# Fitting a nanobody to the helical face of a DUF4351 protein

The surface this nanobody covers is built from helices, with exposed aromatic and aliphatic side chains lying beside charged ones. It belongs to a DUF4351 domain-containing protein from Cylindrospermopsis raciborskii, and the sequence used here may be a single domain of that protein.

Target sequence: KNAIAFFSWIRDRFVKKAIAMVIRQLTRRLGELSEQRLGQIRQLSVPQLEALAESLLDFRQISDLEAWLK

Starting nanobody: QVQLQESGGGLVQAGGSLRLSCTTSGLASSFDAISWFRQAPGEEREFVGAIDRESGRIDYADSVKGRFTISRDNAKNTFYLQMNSLKTEDTAVYYCAALGEDPDSPFRLADYWGQGTQVTVSS

Predicted complex (target, then binder):
């Protein structure tokens, strides 16, 4: 029981850092993101974050991100 | 290549002490936790304790709290489990494990396990 909570917390902390890195990469490519878009990204699952990290390499403008999120 | 190797197991009388070592390689500074588990024959693997790399927080299972101490060697990639006031119910194979970066995904952590070391506590 304690092990499950302990490791779950550490894995969640790791995911939050991964989200921050994706946001940093998006900001470098597209400029500042709205709070709406930031909120959407923070709610993505790990598989979705992985997919976004691959797709963002091809993004050229904010509408690319907006389309991906829909 | 991540590798963990336990050592220090053996036979000890109840009430005695034993120190286990876990030597890590290939983890460098990228692990998030080091932990100890144990498994007695016919039982599920049981959490013993863990240390969080970032905060230094150490958690123990209730069954060992106050008797077992986790520590690390600042100069080496080695972690210890000091076991005092040993009881026959502590008899088990002890494993160290690491939670580190998954080689297949930088968005995930993977579990890495040692081979185990036998601890036998006789009455």
């Amino acid at each position: 029981k304690n092990a499950i909570a302990f490791f779950s917390w550490i894995r969640d902390r790791f995911v939050k850092k991964a989200i921050a890195m994706v946001i940093r990469q998006l900001t470098r490519r597209l400029g500042e993101l709205s709070e709406q878009r930031l909120g959407q990204i923070r709610q993505l699952s790990v598989p979705q974050l992985e997919a976004l990290a691959e797709s963002l390499l091809d993004f050229r403008q904010i509408s690319d991100l907006e389309a991906w999120l829909k | 290549q991540v590798q963990l190797q336990e050592s220090g197991g053996g036979l000890v009388q109840a009430g005695g002490s034993l120190r286990l070592s876990c030597t890590t390689s290939g983890l460098a500074s990228s692990f998030d936790a080091i932990s100890w588990f144990r498994q007695a024959p016919g039982e599920e693997r049981e959490f013993v304790g863990a240390i969080d790399r970032e905060s230094g927080r150490i958690d123990y299972a209730d069954s060992v709290k106050g008797r077992f101490t986790i520590s690390r060697d600042n100069a080496k990639n080695t972690f210890y489990l000091q076991m005092n006031s040993l009881k026959t119910e502590d008899t088990a194979v002890y494993y160290c494990a690491a939670l580190g970066e998954d080689p297949d995904s930088p968005f995930r952590l993977a579990d890495y396990w040692g081979q185990g070391t036998q601890v036998t506590v006789s009455s």

All structures and binding effects described here are computed by a structure prediction model, and none is measured in a laboratory. Residues are numbered sequentially along each chain, without an antibody numbering scheme.

At the outset, the target's A3, F6, F7 and I10 meet the binder's framework residues F37 and F47 and parts of its three binding loops, the CDRs. The binder's acidic D32, D52 and E54 gather around target R13, with E54 also reaching target K17. CDR3 extends past target F14 and places its own F107 among target A18, V22, E50 and A53. Each step makes one or two substitutions in the working design, the best so far, and is judged against it.

## The loops over the hydrophobic face

Step 1 combines D52W in CDR2 with F107V in CDR3. By the model, this variant is far less likely to bind. In the starting design, D52 forms a salt bridge with target R13 and lies against target F6 and I10, while F107 sits in its largely hydrophobic site. The variant cannot be placed reliably on the target, so there are no new contacts to read. Replacing a paired charge with a bulky ring could do the damage, as could shrinking a well-enclosed side chain, and this step cannot separate them. Both are discarded.

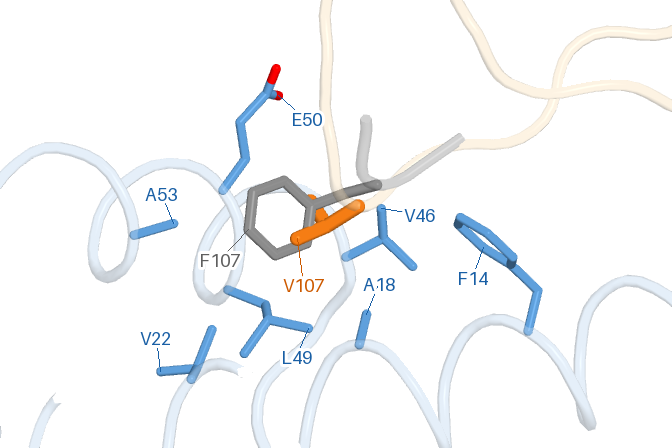
F107V beside target F14, A18, V22, V46, L49, E50 and A53, with the old side chain gray, the new one orange and the target's residues blue, as in all close-ups. Here and below, any dashes link polar atoms that lie close in one sampled model; the text counts only contacts that most of the models share.

Step 2 makes E101P in CDR3, which is predicted to stabilize the complex. Neither glutamate nor proline holds a consistent contact with the target here, and binder D32 loses its contact with target I10 and its salt bridge to target R13. The contacts therefore do not explain the gain. Proline restricts the backbone and may favor a useful loop shape. E101P enters the working design.

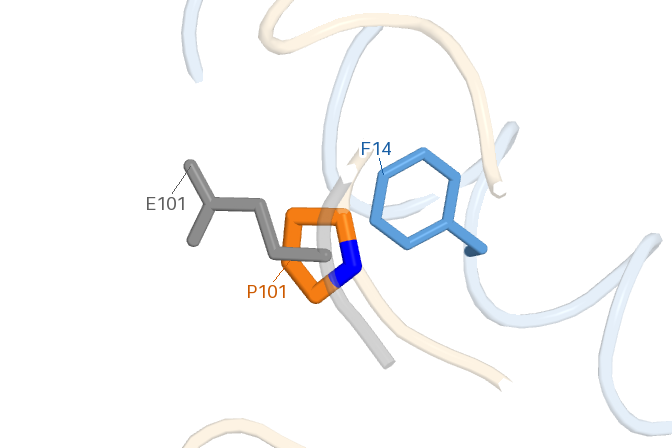
E101P in CDR3, shown with target F14.

Step 3 introduces L99F, also in CDR3, and the model finds the nanobody more likely to bind. The leucine, which by now rests against target R11, gives way to a ring that meets target F6, F7 and I10. A larger, flat side chain plausibly suits this aromatic patch better than a branched one.

The surroundings adjust as well. Binder D32 settles against target K17 and forms a salt bridge with it, and binder A33 reaches target F6. Meanwhile binder F47 leaves target F7, and binder D52 leaves target F6 and I10. L99F is carried forward with E101P.

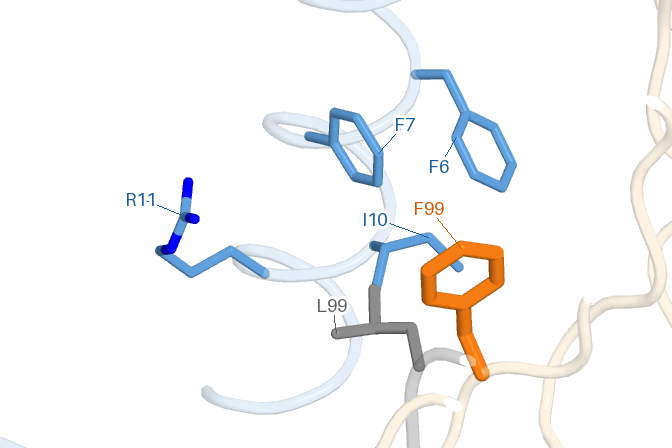
L99F among target F6, F7, I10 and R11.

## CDR1, CDR2 and the basic patch

Step 4 tests I58T in CDR2. The predicted stability of the complex is essentially unchanged. Neither side chain engages the target in a lasting way, which may be why a smaller, more polar residue is tolerated. Binder D32 loses its close packing with target K17 but keeps the salt bridge. The working design retains I58.

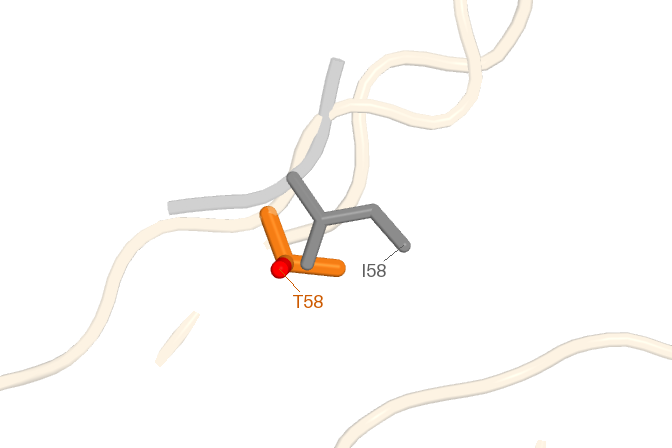
I58T in CDR2, with no target residue near enough to be drawn.

Step 5 turns to CDR1 with D32A, a substitution predicted to destabilize the complex. Aspartate lies against target K17 and pairs with its positive charge, whereas alanine only grazes target I10 and R13. The lost charge pair is a likely cause, although binder A33, F47 and P106 also lose contact with target W9, N2 and M21, respectively. New contacts elsewhere, including a hydrogen bond from binder S105 to target E50, do not make up the difference. D32 stays.

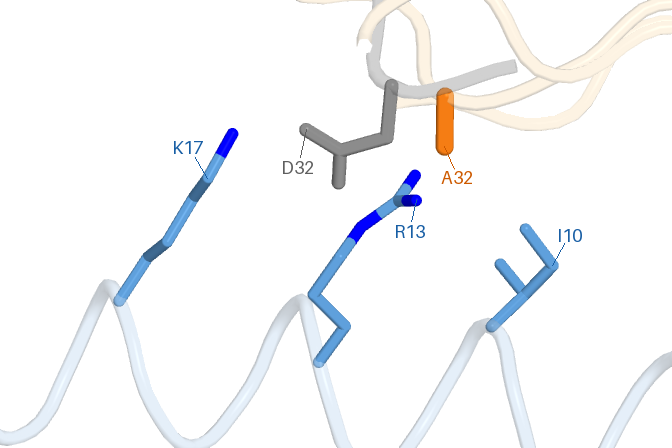
D32A with target I10, R13 and K17.

Step 6 applies D32A and I58T together. The pair leaves the nanobody less likely to bind, by the model. Neither new side chain keeps hold of the target, and the salt bridge to target K17 from position 32 is again missing. Binder F99 parts from target I10 and binder F107 from target M21, while binder S105 and R108 gain polar contacts with target E50. Given the two single substitutions, D32A probably accounts for the decline. Neither is kept.

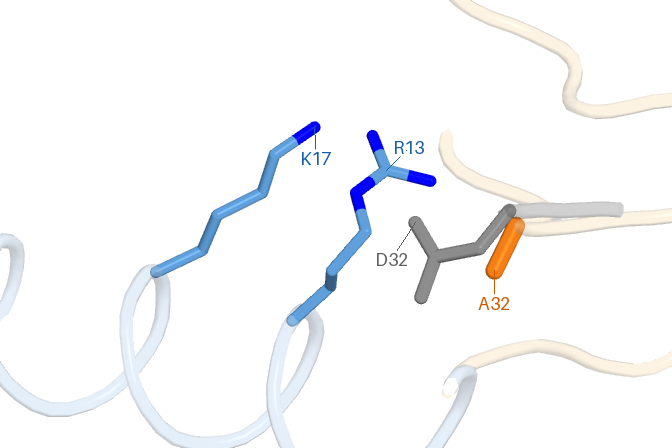
D32A in the double variant, with target R13 and K17.

## Along CDR3 and the charged edge of CDR2

Step 7 adds a methyl group to CDR3 through G100A, and the model predicts a less stable complex. Position 100 has no persistent target contact with either residue. Even so, binder A33 loses target F6 and W9, and binder D32 no longer lies closely against target K17. Glycine allows backbone angles that are unfavorable for alanine, so the effect may travel through the shape of the loop. The glycine is retained.

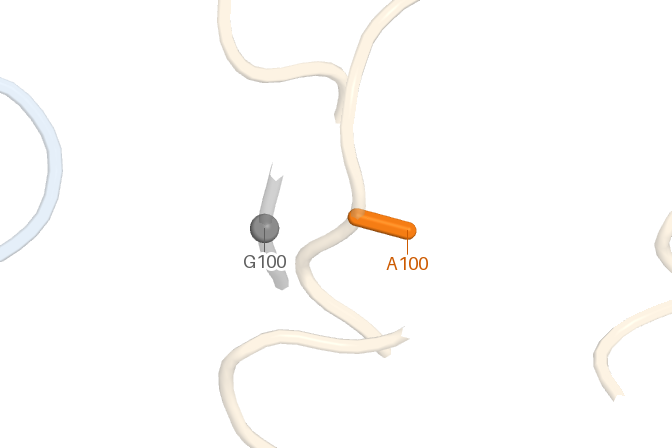
G100A in CDR3, where no target residue lies close enough to appear.

Step 8 changes the next residue with P101K. This makes binding less likely in the model. In the current working design, P101 touches target F14, and lysine does the same, so the contacts offer no explanation. Proline has now outperformed both an acidic and a basic residue here, which points toward backbone restraint more than charge. P101 remains.

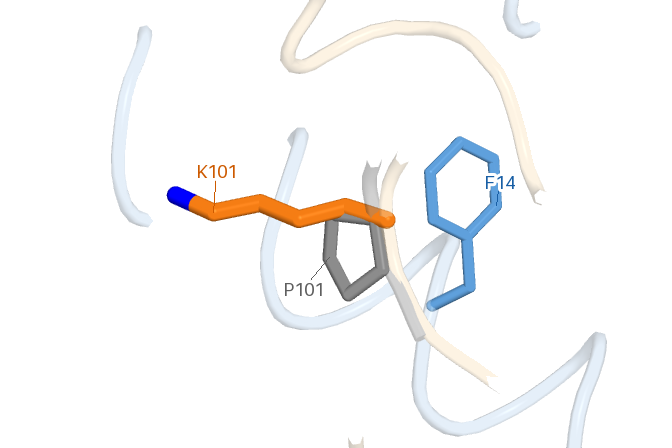
P101K next to target F14.

Step 9 places E54Y in CDR2, leaving the nanobody about as likely to bind as before, by the model. Glutamate forms salt bridges with target R13 and K17, and tyrosine replaces them with a hydrogen bond to K17. Binder D32 also sits less closely against that lysine. The charge at position 54 seems dispensable, perhaps because binder D32 and D52 still pair with the basic patch. With no gain, E54Y is not adopted.

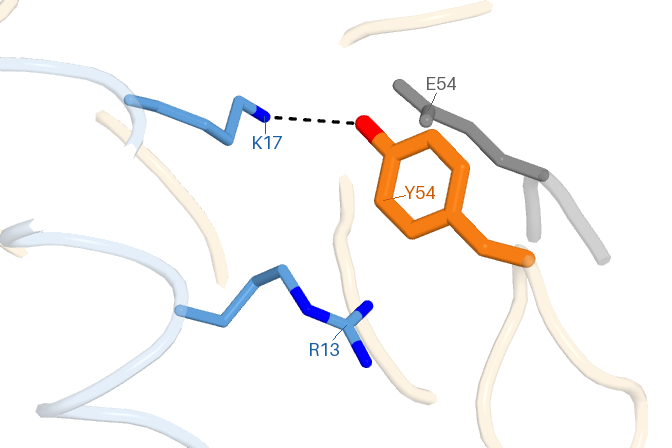
E54Y with target R13 and K17.

Step 10 returns to CDR3 with P106L, which is predicted to destabilize the complex severely. Proline rests on target M21, but leucine lies against target F14 and K17 instead. The neighboring binder F107 loses target V46, and binder E54 loses its salt bridge to target K17. Hydrophobic character alone is evidently not enough here, and the proline may shape the turn that presents F107. The working design keeps P106.

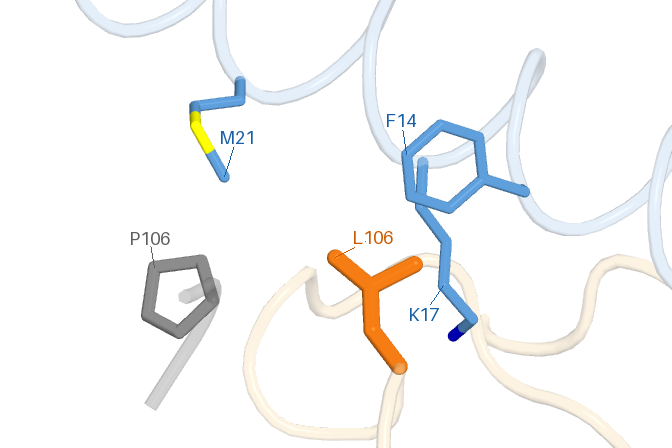
P106L with target F14, K17 and M21, the old binder laid onto the new pose.

Step 11 pairs D52S in CDR2 with L109I in CDR3. The model rates this variant less likely to bind. Serine preserves the aspartate's contact with target W9 but cannot form its salt bridge to target R13. Isoleucine touches target I10 and F14, just as leucine does.

Around them, binder D32 picks up a salt bridge to target R13, but the binder's positive R53 also comes near that arginine. Binder E54 loses its pairing with target K17, and binder P101 leaves target F14. A disturbed charge network is a reasonable reading, though the different branching of isoleucine could contribute. Both substitutions are dropped.

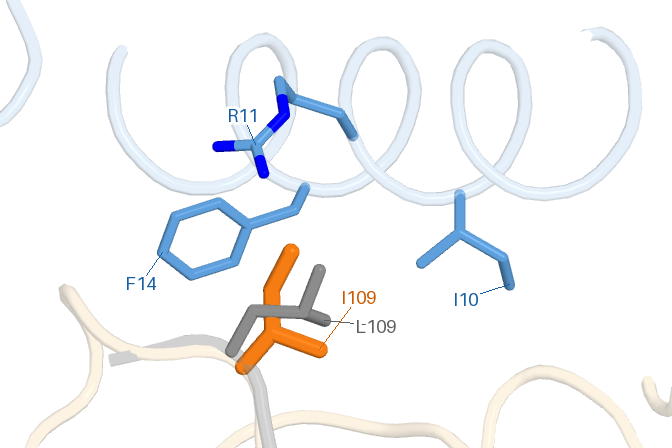
L109I beside target I10, R11 and F14.

Step 12 exchanges one positive residue for another with R108K, and predicted stability holds about level. Arginine and lysine each just brush target F14, and the only other change is that binder A33 loses target W9. Keeping the same charge at a lightly engaged position appears to matter little. The working design is unchanged.

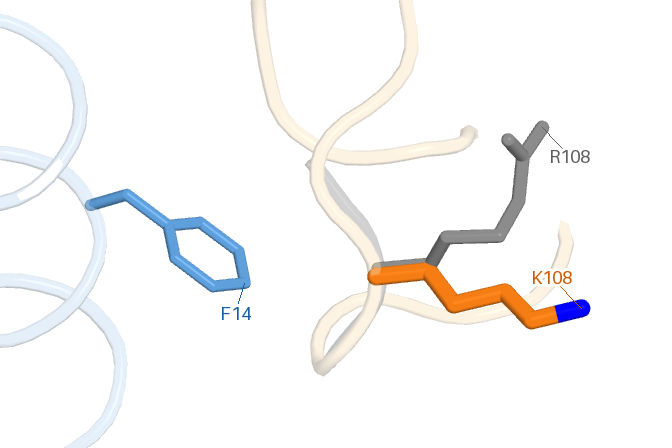
R108K near target F14.

## The aromatic patch and the far end of CDR3

Step 13 combines A50Y in CDR2 with R108I in CDR3. Together they are predicted to stabilize the complex. Alanine touches only target F6, while tyrosine spans target F6 and W9. Isoleucine, like the arginine before it, makes only glancing contact with target F14. Binder D32 adds a salt bridge to target R13, and binder L109 gives up target I10.

Tyrosine may fill space beside the target's rings, and removing a positive charge may suit a target face rich in arginine and lysine. This step cannot divide the credit. Both substitutions join E101P and L99F in the working design.

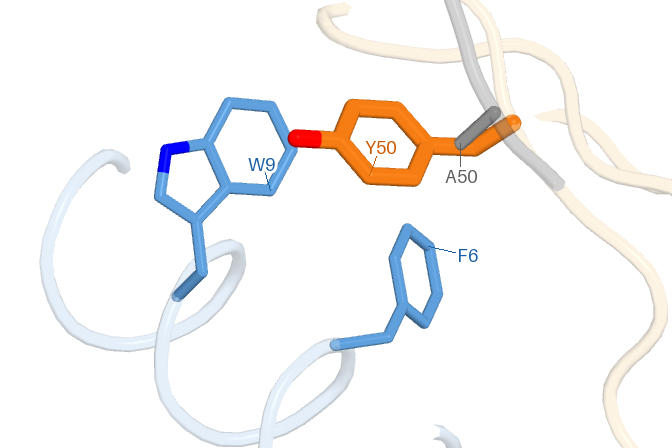
A50Y with target F6 and W9.

Step 14 puts valine at two CDR3 positions through F107V and L109V. Binding becomes far less likely, by the model. Beforehand, F107 nestles among target A18, M21, V22, V46, L49, E50 and A53, and L109 lies against target R11 and F14. Afterward, the model finds no trustworthy arrangement of the two proteins. Valine is probably too short to fill the phenylalanine's site. Both variants containing F107V fail in this way, which casts suspicion on it, although it is never tested alone. Neither valine is kept.

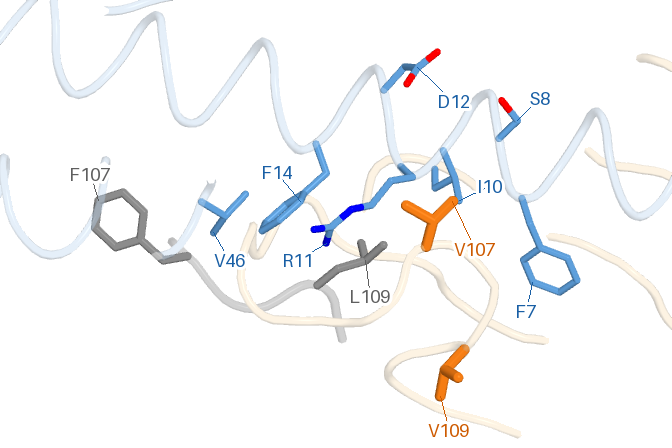
F107V and L109V with target F7, S8, I10, R11, D12, F14 and V46, the variant laid onto the earlier design's pose.

Step 15 restores two starting residues with F99L and I108R, and the predicted result is a much less stable complex. Where phenylalanine meets target F6, F7 and I10, leucine meets target A3, I4 and F7, suggesting a shift along the helix. Arginine trades the isoleucine's faint touch on target F14 for contact with target V46 and a salt bridge to target E50. Binder D32 loses target R13, and binder A33 loses target W9. A new salt bridge can thus accompany a much poorer design. The variant is set aside.

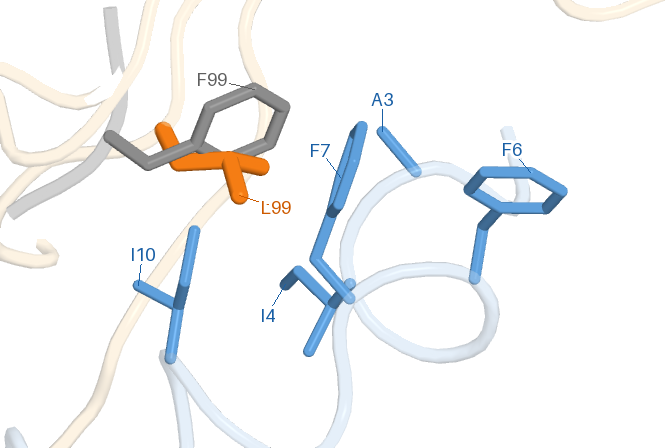
F99L among target A3, I4, F6, F7 and I10.

## Where the basic and aromatic patches meet

Step 16 makes D32A in the present working design. The nanobody is less likely to bind, by the model. Aspartate now lies against target R13 and pairs with both R13 and K17, whereas alanine merely skims target I10 and R13. Binder R53 is no longer close to the like charge of target K17, but any relief seems too small to offset the lost salt bridges. D32 is retained.

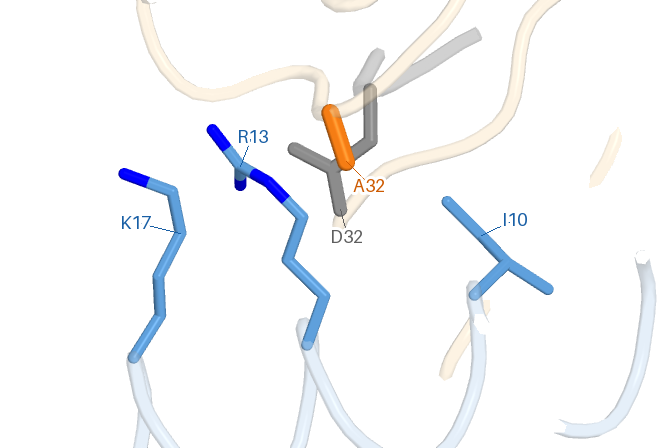
D32A alongside target I10, R13 and K17.

Step 17 joins D32A to I108R, a combination predicted to destabilize the complex greatly. Alanine hardly reaches target R13, while arginine again engages target V46 and E50. Binder S105 gains a hydrogen bond to target E50, but binder A33 and P106 lose target W9 and M21, respectively.

Because the drop exceeds that of D32A alone, isoleucine appears preferable to arginine at position 108, at least in this background. One possibility is that pairing with target E50 draws CDR3 away from a better fit. Neither substitution goes forward.

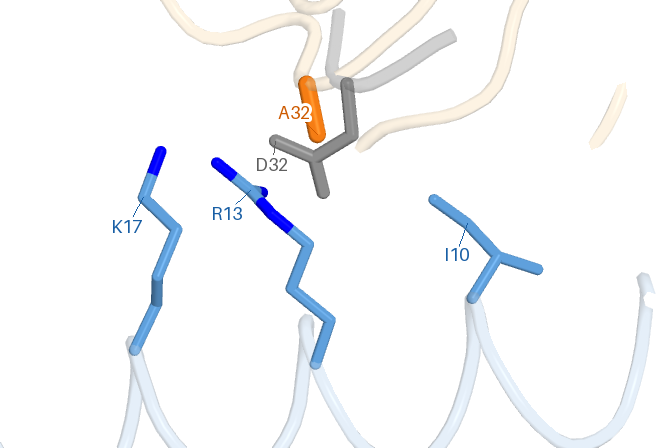
D32A in the paired variant, with target I10, R13 and K17.

Step 18 tests F99L by itself, and the model makes the nanobody far less likely to bind. Leucine touches the same target residues as phenylalanine, namely F6, F7 and I10, so the identity of the partners does not explain the loss. The ring probably covers them more fully and adds aromatic interactions that leucine cannot. This agrees with step 3 and suggests that F99L alone could account for much of step 15. F99 stays.

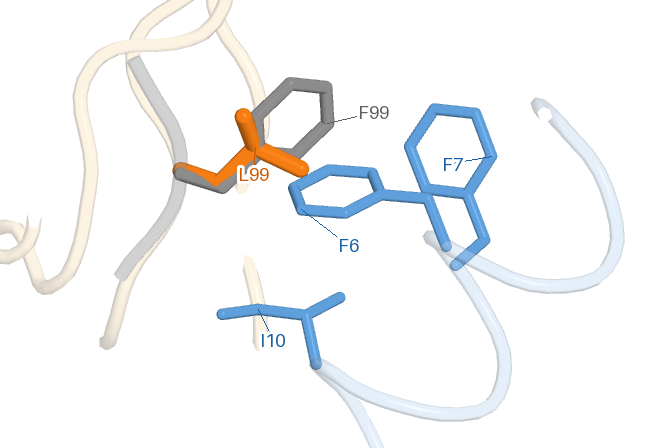
F99L with target F6, F7 and I10.

Step 19 brings together D32P in CDR1 and Y50H in CDR2. They are predicted to destabilize the complex. Proline lies against target I10 and R13 but has no charge to pair with target R13 or K17. Histidine keeps the tyrosine's contacts with target F6 and W9 and adds target K1. Losing the acid fits the results for D32A, though the smaller, more polar ring at position 50 may share the blame. Both are rejected.

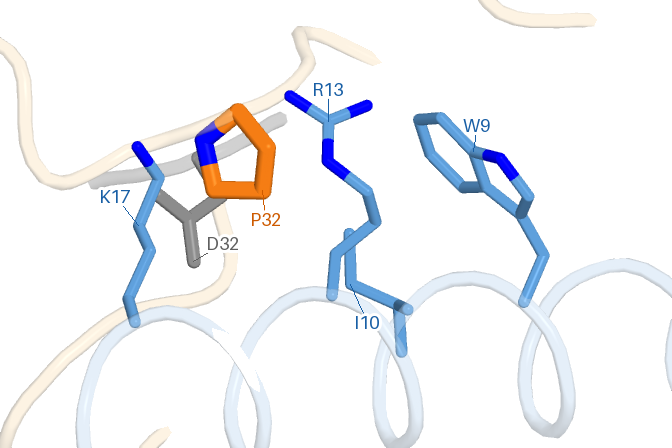
D32P with target W9, I10, R13 and K17.

## The interface as a whole

The best design overall is the one reached in step 13, carrying A50Y, L99F, E101P and R108I. By the model, it is far more likely to bind than the starting nanobody, and its interface is predicted with confidence.

Final nanobody: QVQLQESGGGLVQAGGSLRLSCTTSGLASSFDAISWFRQAPGEEREFVGYIDRESGRIDYADSVKGRFTISRDNAKNTFYLQMNSLKTEDTAVYYCAAFGPDPDSPFILADYWGQGTQVTVSS

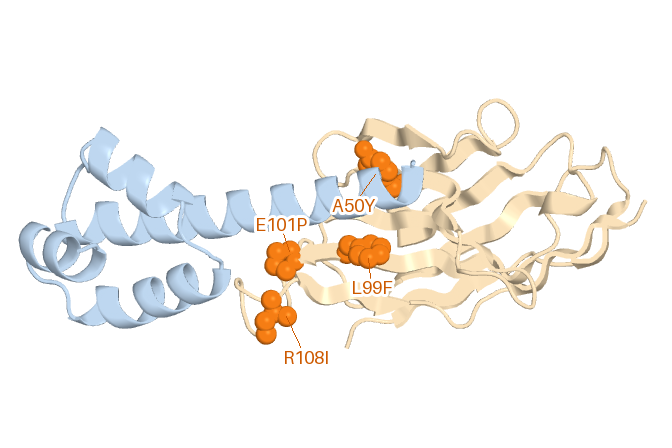
The whole final complex, with the target pale blue, the binder pale orange and the side chains that differ from the start as orange spheres.

The predictions favor a binder that meets this target's hydrophobic surface with rings. The clearest case is phenylalanine at binder position 99, against target F6, F7 and I10. Framework F37 and F47 adjoin it on that patch, as does Y50, whose benefit is seen only together with R108I. Binder F107 occupies the site around target A18, V22 and L49, and binder L109 covers target R11 and F14.

They also favor acidic residues facing target R13 and K17, most clearly aspartate at binder position 32 and probably at 52, while position 54 tolerates tyrosine. In CDR3, they prefer glycine at 100 and proline at 101 and 106, presumably for loop shape, and lean toward isoleucine over arginine at 108.

The changes to avoid, by the model, are replacing the rings at 99 and probably 107 with smaller aliphatic side chains, removing the charge at 32, and disturbing those glycine and proline positions. A salt bridge from position 108 to target E50 is not worth pursuing for its own sake, since every variant that gains it is predicted to form a less stable complex.